# Designing a minibinder against neurotrophin-4

This site on neurotrophin-4 asks a binder to satisfy several kinds of chemistry at once. It combines a leucine- and methionine-rich helical patch, a proline-rich loop with exposed backbone groups, and strands bearing tryptophans beside an arginine. A 94-residue helical minibinder must cover the nonpolar surfaces without leaving polar groups buried and unpaired.

Target sequence: PRVLFSPSPSPPEHPPLLLMLENGLMEDDSDGDVEGHGDRAADRTTPNTRRGEKSVCESESTWVNNKTTAIDSHGERVTIIPQIQTMTGALKQYFYETRCRRPDGQSGSSRTRGAGARSAAAGVAGASCLGVDKKQWRSECREKQSYVRALSKDAKNKMGWRWIRIDSSCVCVLLSRTNQG

Starting binder: GEEEFFIDEEGMRFLERDLKFAIAFLKIIEKYEDKMSPELRKKFYEFKAEVKRLLLMIENTKDPMEKAILILEILAKFQEFVDKLIEDRERKHQ

Predicted starting complex, target first:
Amino acid sequence: PRVLFSPSPSPPEHPPLLLMLENGLMEDDSDGDVEGHGDRAADRTTPNTRRGEKSVCESESTWVNNKTTAIDSHGERVTIIPQIQTMTGALKQYFYETRCRRPDGQSGSSRTRGAGARSAAAGVAGASCLGVDKKQWRSECREKQSYVRALSKDAKNKMGWRWIRIDSSCVCVLLSRTNQG
Amino acid sequence: GEEEFFIDEEGMRFLERDLKFAIAFLKIIEKYEDKMSPELRKKFYEFKAEVKRLLLMIENTKDPMEKAILILEILAKFQEFVDKLIEDRERKHQ
Repeated sequence: PRVLFSPSPSPPEHPPLLLMLENGLMEDDSDGDVEGHGDRAADRTTPNTRRGEKSVCESESTWVNNKTTAIDSHGERVTIIPQIQTMTGALKQYFYETRCRRPDGQSGSSRTRGAGARSAAAGVAGASCLGVDKKQWRSECREKQSYVRALSKDAKNKMGWRWIRIDSSCVCVLLSRTNQG
Repeated sequence: GEEEFFIDEEGMRFLERDLKFAIAFLKIIEKYEDKMSPELRKKFYEFKAEVKRLLLMIENTKDPMEKAILILEILAKFQEFVDKLIEDRERKHQ
């Protein structure tokens, strides 16, 4: 999952374990294999899915250790509990978030809906998707959220585990061509 | 008020499912054991011993909240070890 309780004062260096299992990040699917371990060298039959594939939307992922508020599954604002105390010490609550890359390095001020927000570059938040023929399609890179179980307090100060929304991907949305204009 | 932090049945089911996946992943990590550096392999045995200890504590715990916390601690140990495993593999790939 994209939530981790950890005693470490800093977040993990790598994506969540279960995401790595799902996406095969632990498998040796990168080329440039200088020397595979000889025991299984015979399984080097990678499908022809090498890196000729490129994402049409650029994403960035990070472990967030300072999330203070979130929106739960009922649309209500909740306060994130930063850590819990256990018999063996404190466990900090970390969230692994994936969002669209921000244009020009500014974060949080991208015009997610500004009509005049010209995107100089495709493939970033709110911009057209890379590699999409603009004469045939309007497209937009948009963040998608998913729900995770998080330890939080509601507006009544009740602590509990709740589904909250976090950014979990950046996807290309193909929009119909404007036949009216 | 007396607000106690709690875990409901749905939350516990998700934690237990995550634990099952983590334990199954241990079998995959064991297949990678011969590719570990000697230093990492020592840490692997320490990691396995700690997971076994925490699993035993779970068996002896009746309180769902204490059980949830122990599961969270196991999941943290897995993430910590996998970080080390990936780093070790990257050094060997030089």

All structures and binding effects described here are computational predictions rather than measurements. Each design is made from, and compared with, the best so far, called the parent. Mutations are always in the binder.

## Design 1

The mutations are Phe6 to Lys and Phe25 to Leu. Phe6, in the N-terminal loop, rests on target Met159 and Gly160 and hydrogen-bonds through its backbone to Trp161. Phe25, in helix 1, covers target Leu17, Leu21 and Met26.

Predicted binding is essentially unchanged, and the parent stays. Lys6 only grazes Trp161, while Leu25 keeps both leucines, suggesting that neither ring is essential.

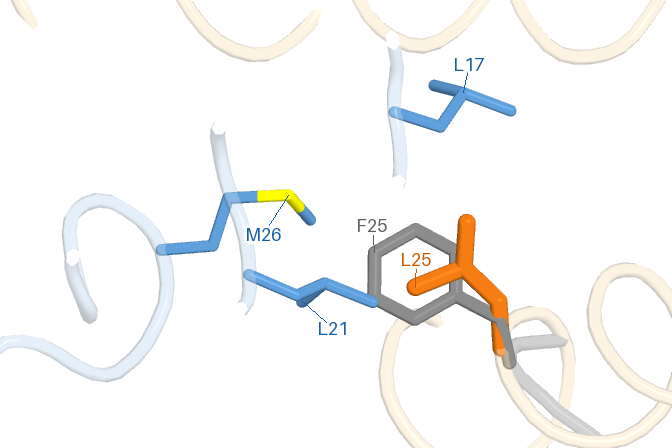
Phe25 to Leu beside target Leu17, Leu21 and Met26, with the old side chain gray, the new one orange and target residues blue. The close-ups each come from a single predicted structure, whose polar contacts are dashed; the description keeps to bonds found in a majority of the models.

## Design 2

This design combines Phe6 to Leu, Lys35 to Glu and Ala76 to Ile. Phe6 lies on the target's Met159–Trp161 strand, Lys35 in helix 1 has no lasting contact, and Ala76 in helix 3 touches target Ser6.

The combination is predicted to impair binding severely. No reliable bound arrangement emerges, so contacts cannot explain the result. Crowding by the branched Ile76 is one possibility.

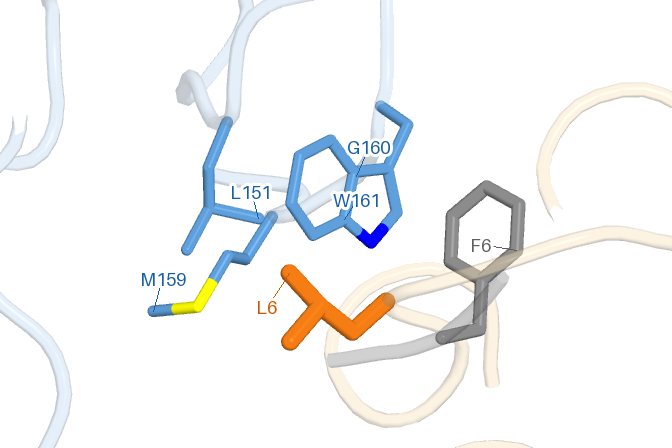
Phe6 to Leu, overlaid on the parent's pose, near target Leu151, Met159, Gly160 and Trp161.

## Design 3

Glu4 to Asp shortens a loop residue that skims target Met159. Glu73 to Met replaces a helix 3 residue hydrogen-bonded to target Thr88.

The pair is predicted to improve binding and becomes the parent. Asp4 merely brushes target Gly160, whereas Met73 packs against target Leu91. An uncharged side chain probably suits this leucine better than a carboxylate, although the mutations are not tested separately.

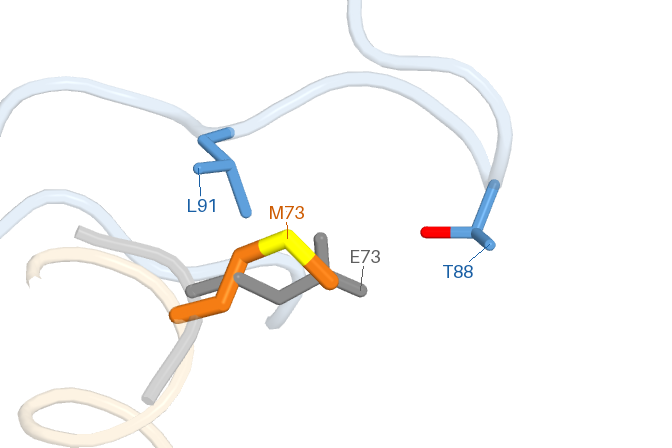
Glu73 to Met with target Thr88 and Leu91.

## Design 4

Helix 3 receives Gln79 to Asp and His93 to Asn. Gln79 packs on target Leu4, Pro12 and Pro16 and hydrogen-bonds to the backbone of His14, Pro15 and Leu17. His93 has no stable partner.

These mutations are predicted to diminish binding and are dropped. Asp79 still bonds to His14 but loses Pro15, Pro16 and Leu17, while Asn93 scarcely reaches target Asp39. Aspartate is shorter and cannot donate hydrogen bonds to backbone carbonyls, a likely handicap here.

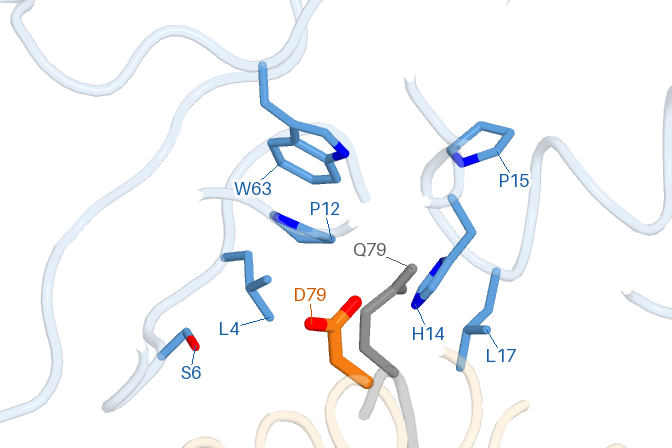
Gln79 to Asp among target Leu4, Pro12, His14, Pro15 and Leu17.

## Design 5

Glu3 to Arg, Lys92 to Tyr and His93 to Phe alter the binder's two ends, where none of these residues holds a steady target contact.

Binding is predicted to stay about level, so the parent remains. The replacements find no partners either, which probably explains their indifference.

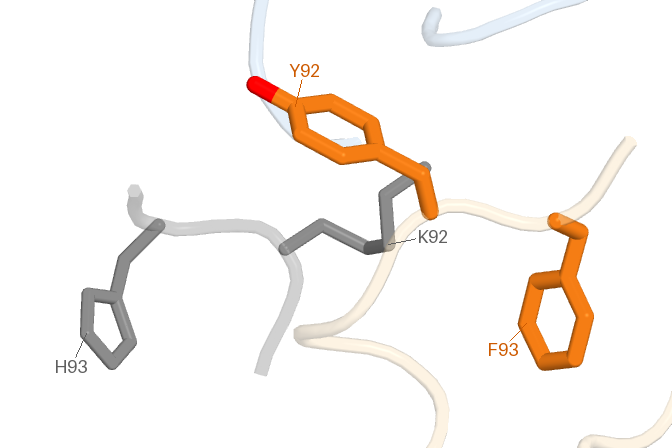
Lys92 to Tyr and His93 to Phe, with the parent overlaid on the new pose and no target residue near enough to draw.

## Design 6

Phe6 to Arg accompanies Ala76 to Gly. In the current parent, Phe6 makes a backbone hydrogen bond to target Trp161, and Ala76 sits against target Ser6.

The design is predicted to impair binding and is set aside. Arg6 loses the hydrogen bond, and Gly76 hardly touches target Leu4 and Phe5. Because lysine is tolerated at position 6, suspicion leans toward glycine, which removes a packing methyl group and can loosen a helix.

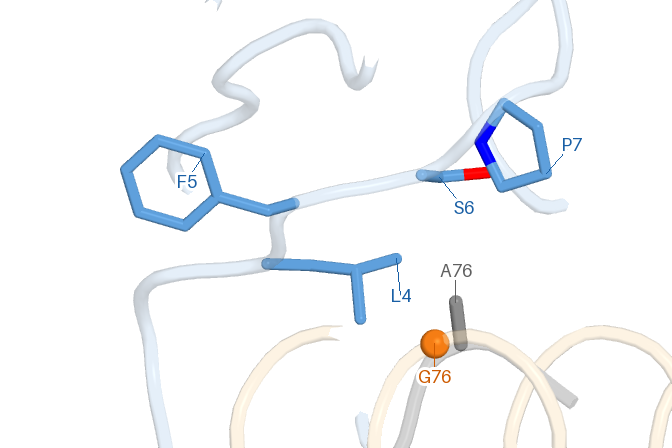
Ala76 to Gly beside target Leu4, Phe5, Ser6 and Pro7.

## Design 7

Here the mutations are Asp4 to Val and Leu72 to Ser. Asp4 grazes target Gly160, while Leu72 in helix 3 contacts both Phe5 and Trp161 of the target.

Together they are predicted to diminish binding sharply and are discarded. Val4 remains peripheral, and Ser72 keeps Phe5 but loses Trp161. A small polar residue probably leaves the space between these aromatic rings poorly filled.

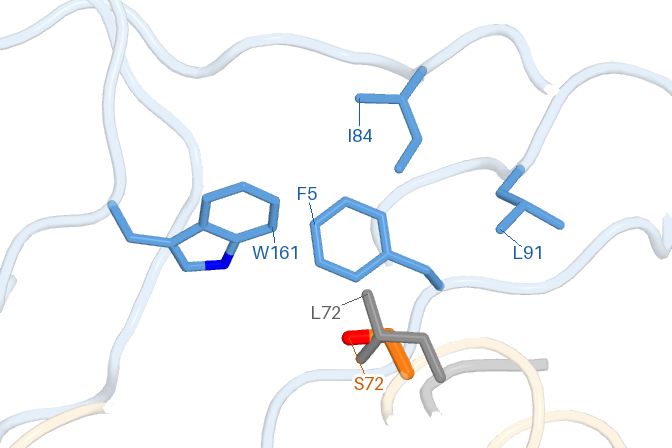
Leu72 to Ser with target Phe5, Ile84, Leu91 and Trp161.

## Design 8

Glu3 to Lys changes a residue with no steady partner. Gln79 to His changes the one bonded to the backbone of target His14, Pro15 and Leu17.

This pairing is predicted to impair binding, leaving the parent in place. Lys3 makes no lasting contact, and His79 retains only the Pro15 bond. Nearby, binder Asp83 loses its bonds to the backbone of target Glu13 and His14, suggesting that the ring fits poorly with its present neighbors.

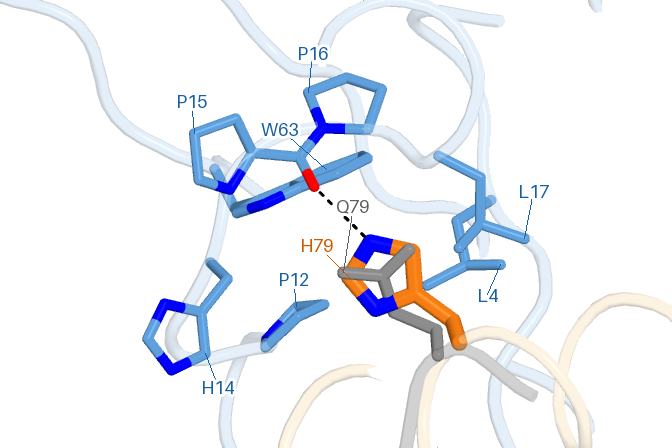
Gln79 to His among target Leu4, Pro12, His14, Pro15, Pro16 and Leu17.

## Design 9

Glu3 to Lys is now paired with Gln79 to Glu, which keeps the shape of the loop-binding glutamine but adds a charge.

The mutations are predicted to diminish binding and are not kept. Lys3 reaches target Met159, but Glu79 holds only target Leu4 and the backbone of Leu17. With shape conserved, the likely fault is exchanging a hydrogen-bond donor for a partly buried carboxylate.

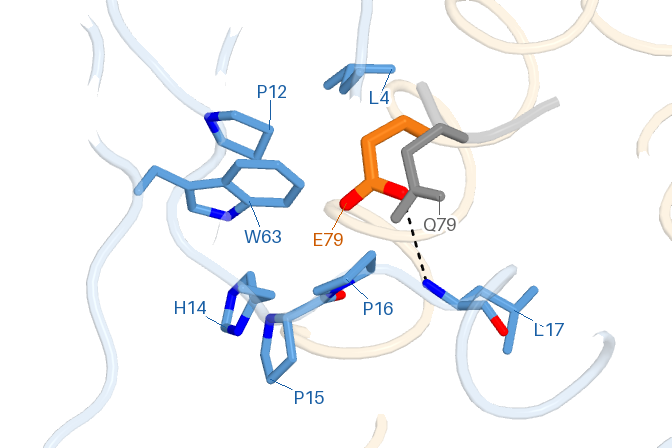
Gln79 to Glu beside target Leu4, His14, Pro15 and Leu17.

## Design 10

Helix 1 receives Phe14 to Glu and Phe21 to Ile. Phe14 lies against target Trp163, and Phe21 against target Leu18 and Leu21.

The design is predicted to boost binding and becomes the parent. Glu14 still packs on Trp163 and adds a salt bridge to target Arg149, while Ile21 keeps Leu18. Binder Phe6 now pairs backbone to backbone with target Met159 and Trp161. The salt bridge and strand pairing plausibly supply the gain, though neither mutation is isolated.

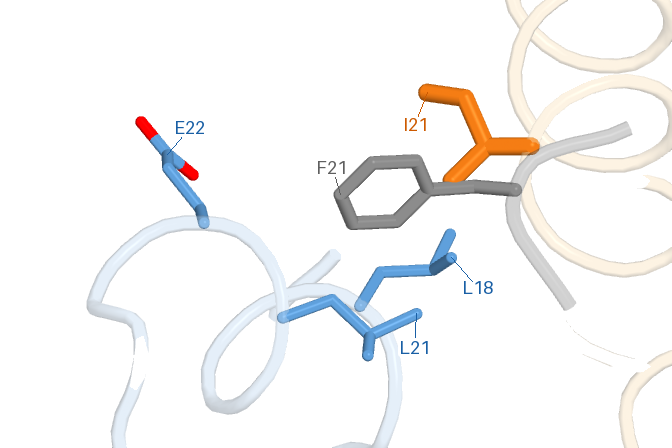
Phe21 to Ile near target Leu18, Leu21 and Glu22.

## Design 11

The next mutations are Leu15 to Phe and Leu75 to Ala. Leu15 in helix 1 packs on target Trp161, and Leu75 in helix 3 lightly touches target Leu4.

They are predicted to impair binding and are dropped. Phe15 contacts both Trp161 and target Arg149, and the Glu14 salt bridge disappears. The ring may disturb the arginine, although Ala75, still just grazing Leu4, could also weaken the binder's own packing.

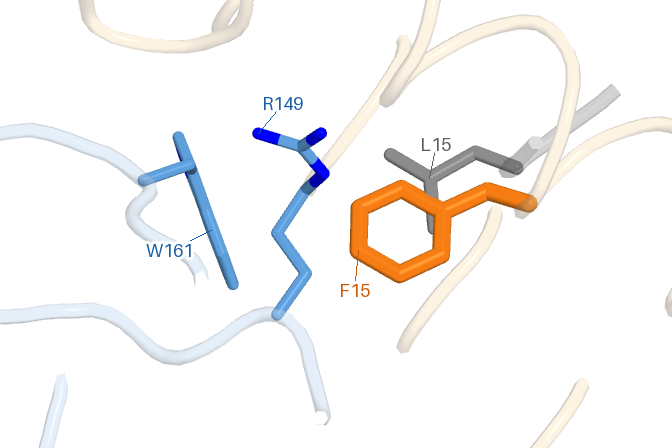
Leu15 to Phe with target Arg149 and Trp161.

## Design 12

Ile69 to Val and Asp83 to Gly trim helix 3. Ile69 contacts target Ile84, while Asp83 packs on target Glu13 and His14 and bonds to their backbone.

Little change in binding is predicted, and the parent stands. Val69 keeps Ile84, but Gly83 only skims target His14 and Met20. New contacts, including binder Val82 on Met20, may offset the lost bonds.

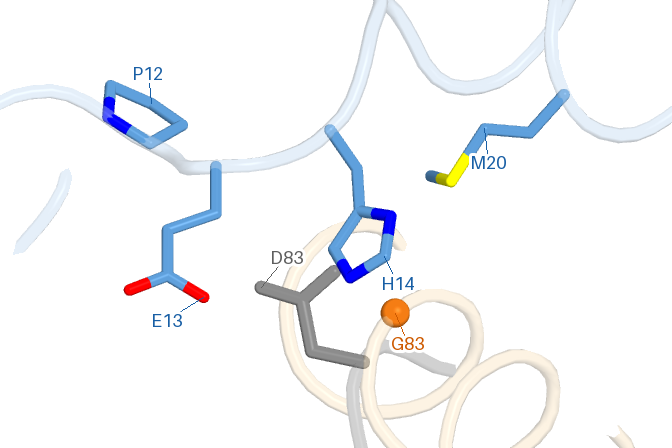
Asp83 to Gly beside target Pro12, Glu13, His14 and Met20.

## Design 13

Met73 to Gln is combined with Asp83 to Gly. Met73 lies on target Thr86 and Leu91, and Asp83 holds the Glu13–His14 backbone.

Again, predicted binding holds steady and the parent is retained. Gln73 keeps both partners, and Gly83 makes a backbone hydrogen bond to target His14. Position 73 apparently accepts either long, neutral side chain, and Asp83 seems dispensable.

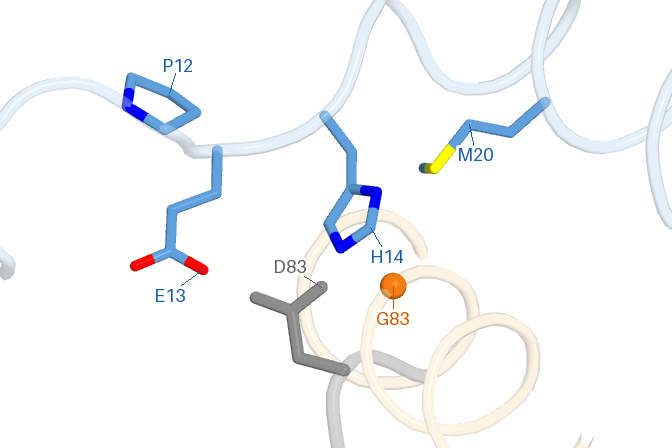
Asp83 to Gly with the target's Pro12, Glu13, His14 and Met20.

## Design 14

Ala76 to Gln and Ile86 to Val both fall in helix 3. Ala76 now lightly touches target Leu4 and Phe5, while Ile86 packs on target His14 and Met26.

The pair is predicted to impair binding greatly and is discarded. Gln76 reaches target Phe5, Ser6 and Pro7, Val86 loses Met26, and binder Phe6 loses its bond to target Met159. Extra bulk at 76 may wedge the partners apart, though shortening residue 86 could contribute.

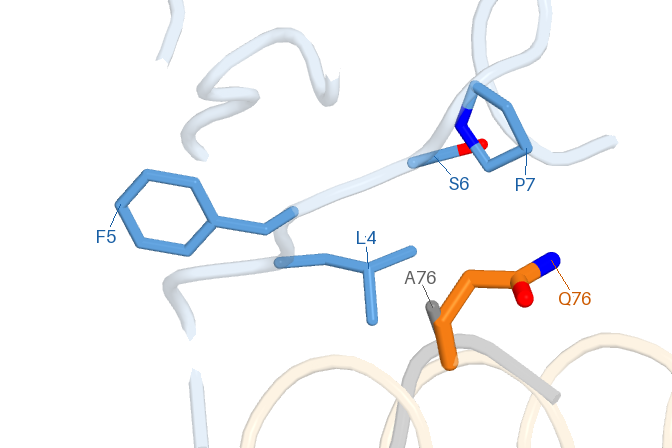
Ala76 to Gln against target Leu4, Phe5, Ser6 and Pro7.

## Design 15

Glu10 to Thr changes a helix 1 residue at the fringe of target Arg149 and Trp163. Asp83 to Met replaces the side chain bonded to the backbone of target Glu13 and His14.

These mutations are predicted to diminish binding markedly and are not kept. Thr10 barely meets Arg149. Met83 packs on target Pro12 and His14 without hydrogen bonds, and binder Gln79 loses target Pro12 and Pro16. Since glycine is tolerated at 83, crowding seems likelier than the missing bonds, although losing an acid near Arg149 may also matter.

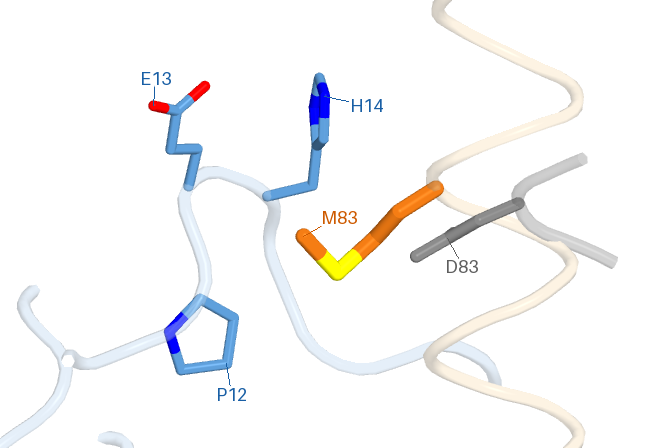
Asp83 to Met near target Pro12, Glu13 and His14.

## Design 16

Helix 3 takes Met65 to Tyr, Gln79 to His and Asp83 to Gly. Met65 has no steady partner. Gln79 bonds to the backbone of target Pro15 and Leu17, and Asp83 to that of Glu13 and His14.

The trio is predicted to improve binding and becomes the parent. Tyr65 packs on target Met159. His79 contacts target Leu4, His14, Pro16 and Met20 and bonds to the backbone of His14 and Pro15. Gly83 makes little contact, while binder Glu87 gains a hydrogen bond to His14.

Compared with design 8, histidine may fit because glycine, one helical turn away, frees space. Tyr65 and the mutations inherited from design 10 could also account for the difference.

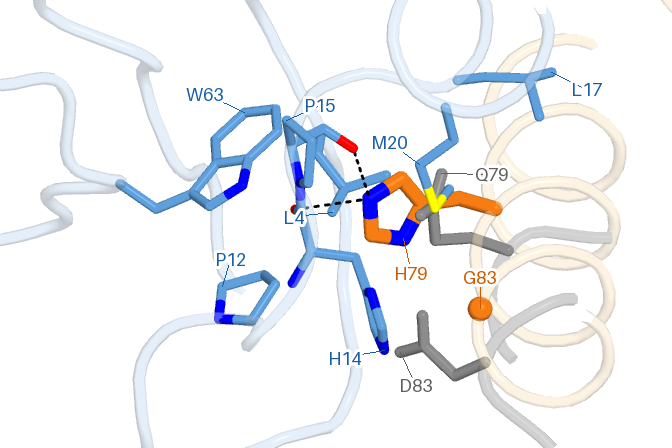
Gln79 to His and Asp83 to Gly among target Leu4, His14, Pro15 and Met20.

## Design 17

The mutations are Phe6 to Glu and Val82 to Ala. Phe6 pairs with the backbone of target Met159 and Trp161, and Val82 in helix 3 packs on target Leu17, Met20 and Leu21.

Binding is predicted to remain similar, so the parent stays. Glu6 preserves the pairing, touches target Lys158 and forms a salt bridge with Arg162, but approaches the like-charged Asp154. Ala82 keeps only Met20. Gains and losses may cancel.

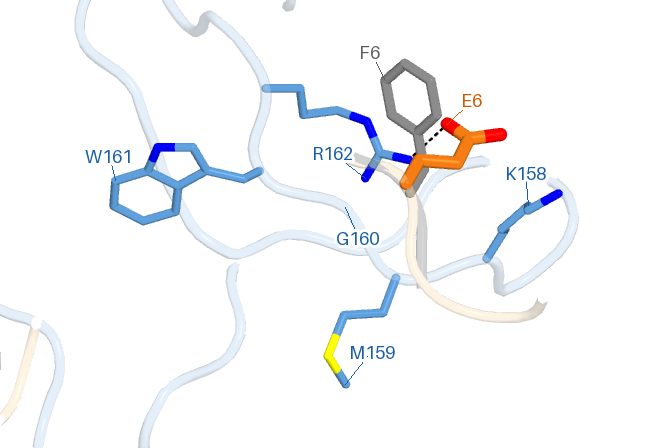
Phe6 to Glu along target Lys158, Met159, Gly160, Trp161 and Arg162.

## What the target wants

Design 16 is the best overall, with a confidently modelled interface and far better predicted binding than the start. It carries Glu4 to Asp, Phe14 to Glu, Phe21 to Ile, Met65 to Tyr, Glu73 to Met, Gln79 to His and Asp83 to Gly.

Final binder: GEEDFFIDEEGMRELERDLKIAIAFLKIIEKYEDKMSPELRKKFYEFKAEVKRLLLMIENTKDPYEKAILILMILAKFHEFVGKLIEDRERKHQ

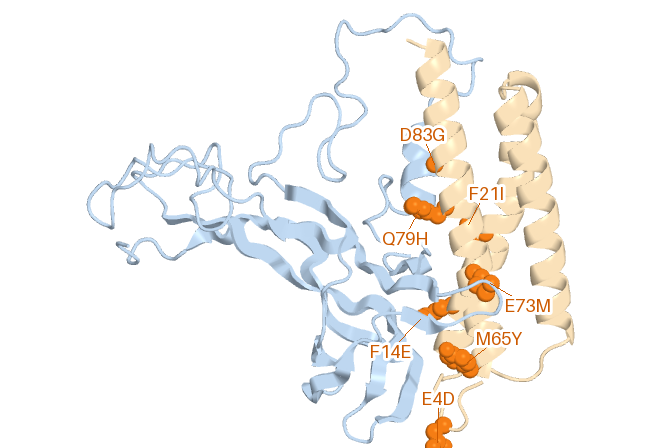
The final complex, with the target pale blue, the binder pale orange and mutated side chains as orange spheres.

Along the target's strands, the predictions favor backbone pairing at binder position 6, where the side chain can vary, and acids at 8 and 14 facing target Arg149. They favor leucines at 15 and 72 against target Trp161, tyrosine at 65 against Met159, and a long, neutral residue at 73 near Thr86.

At the proline-rich loop, they favor a hydrogen-bond donor at binder position 79: glutamine, or histidine in the company of Gly83 and Tyr65. Nonpolar binder residues 25, 78, 82, 85 and 86 cover the helical patch, with Arg89 pairing with target Asp28 at its edge.

The predictions argue against acids at 79, serine at 72, phenylalanine at 15, methionine at 83 and departures from alanine at 76. Each was tested alongside other mutations, so these cautions remain inferences.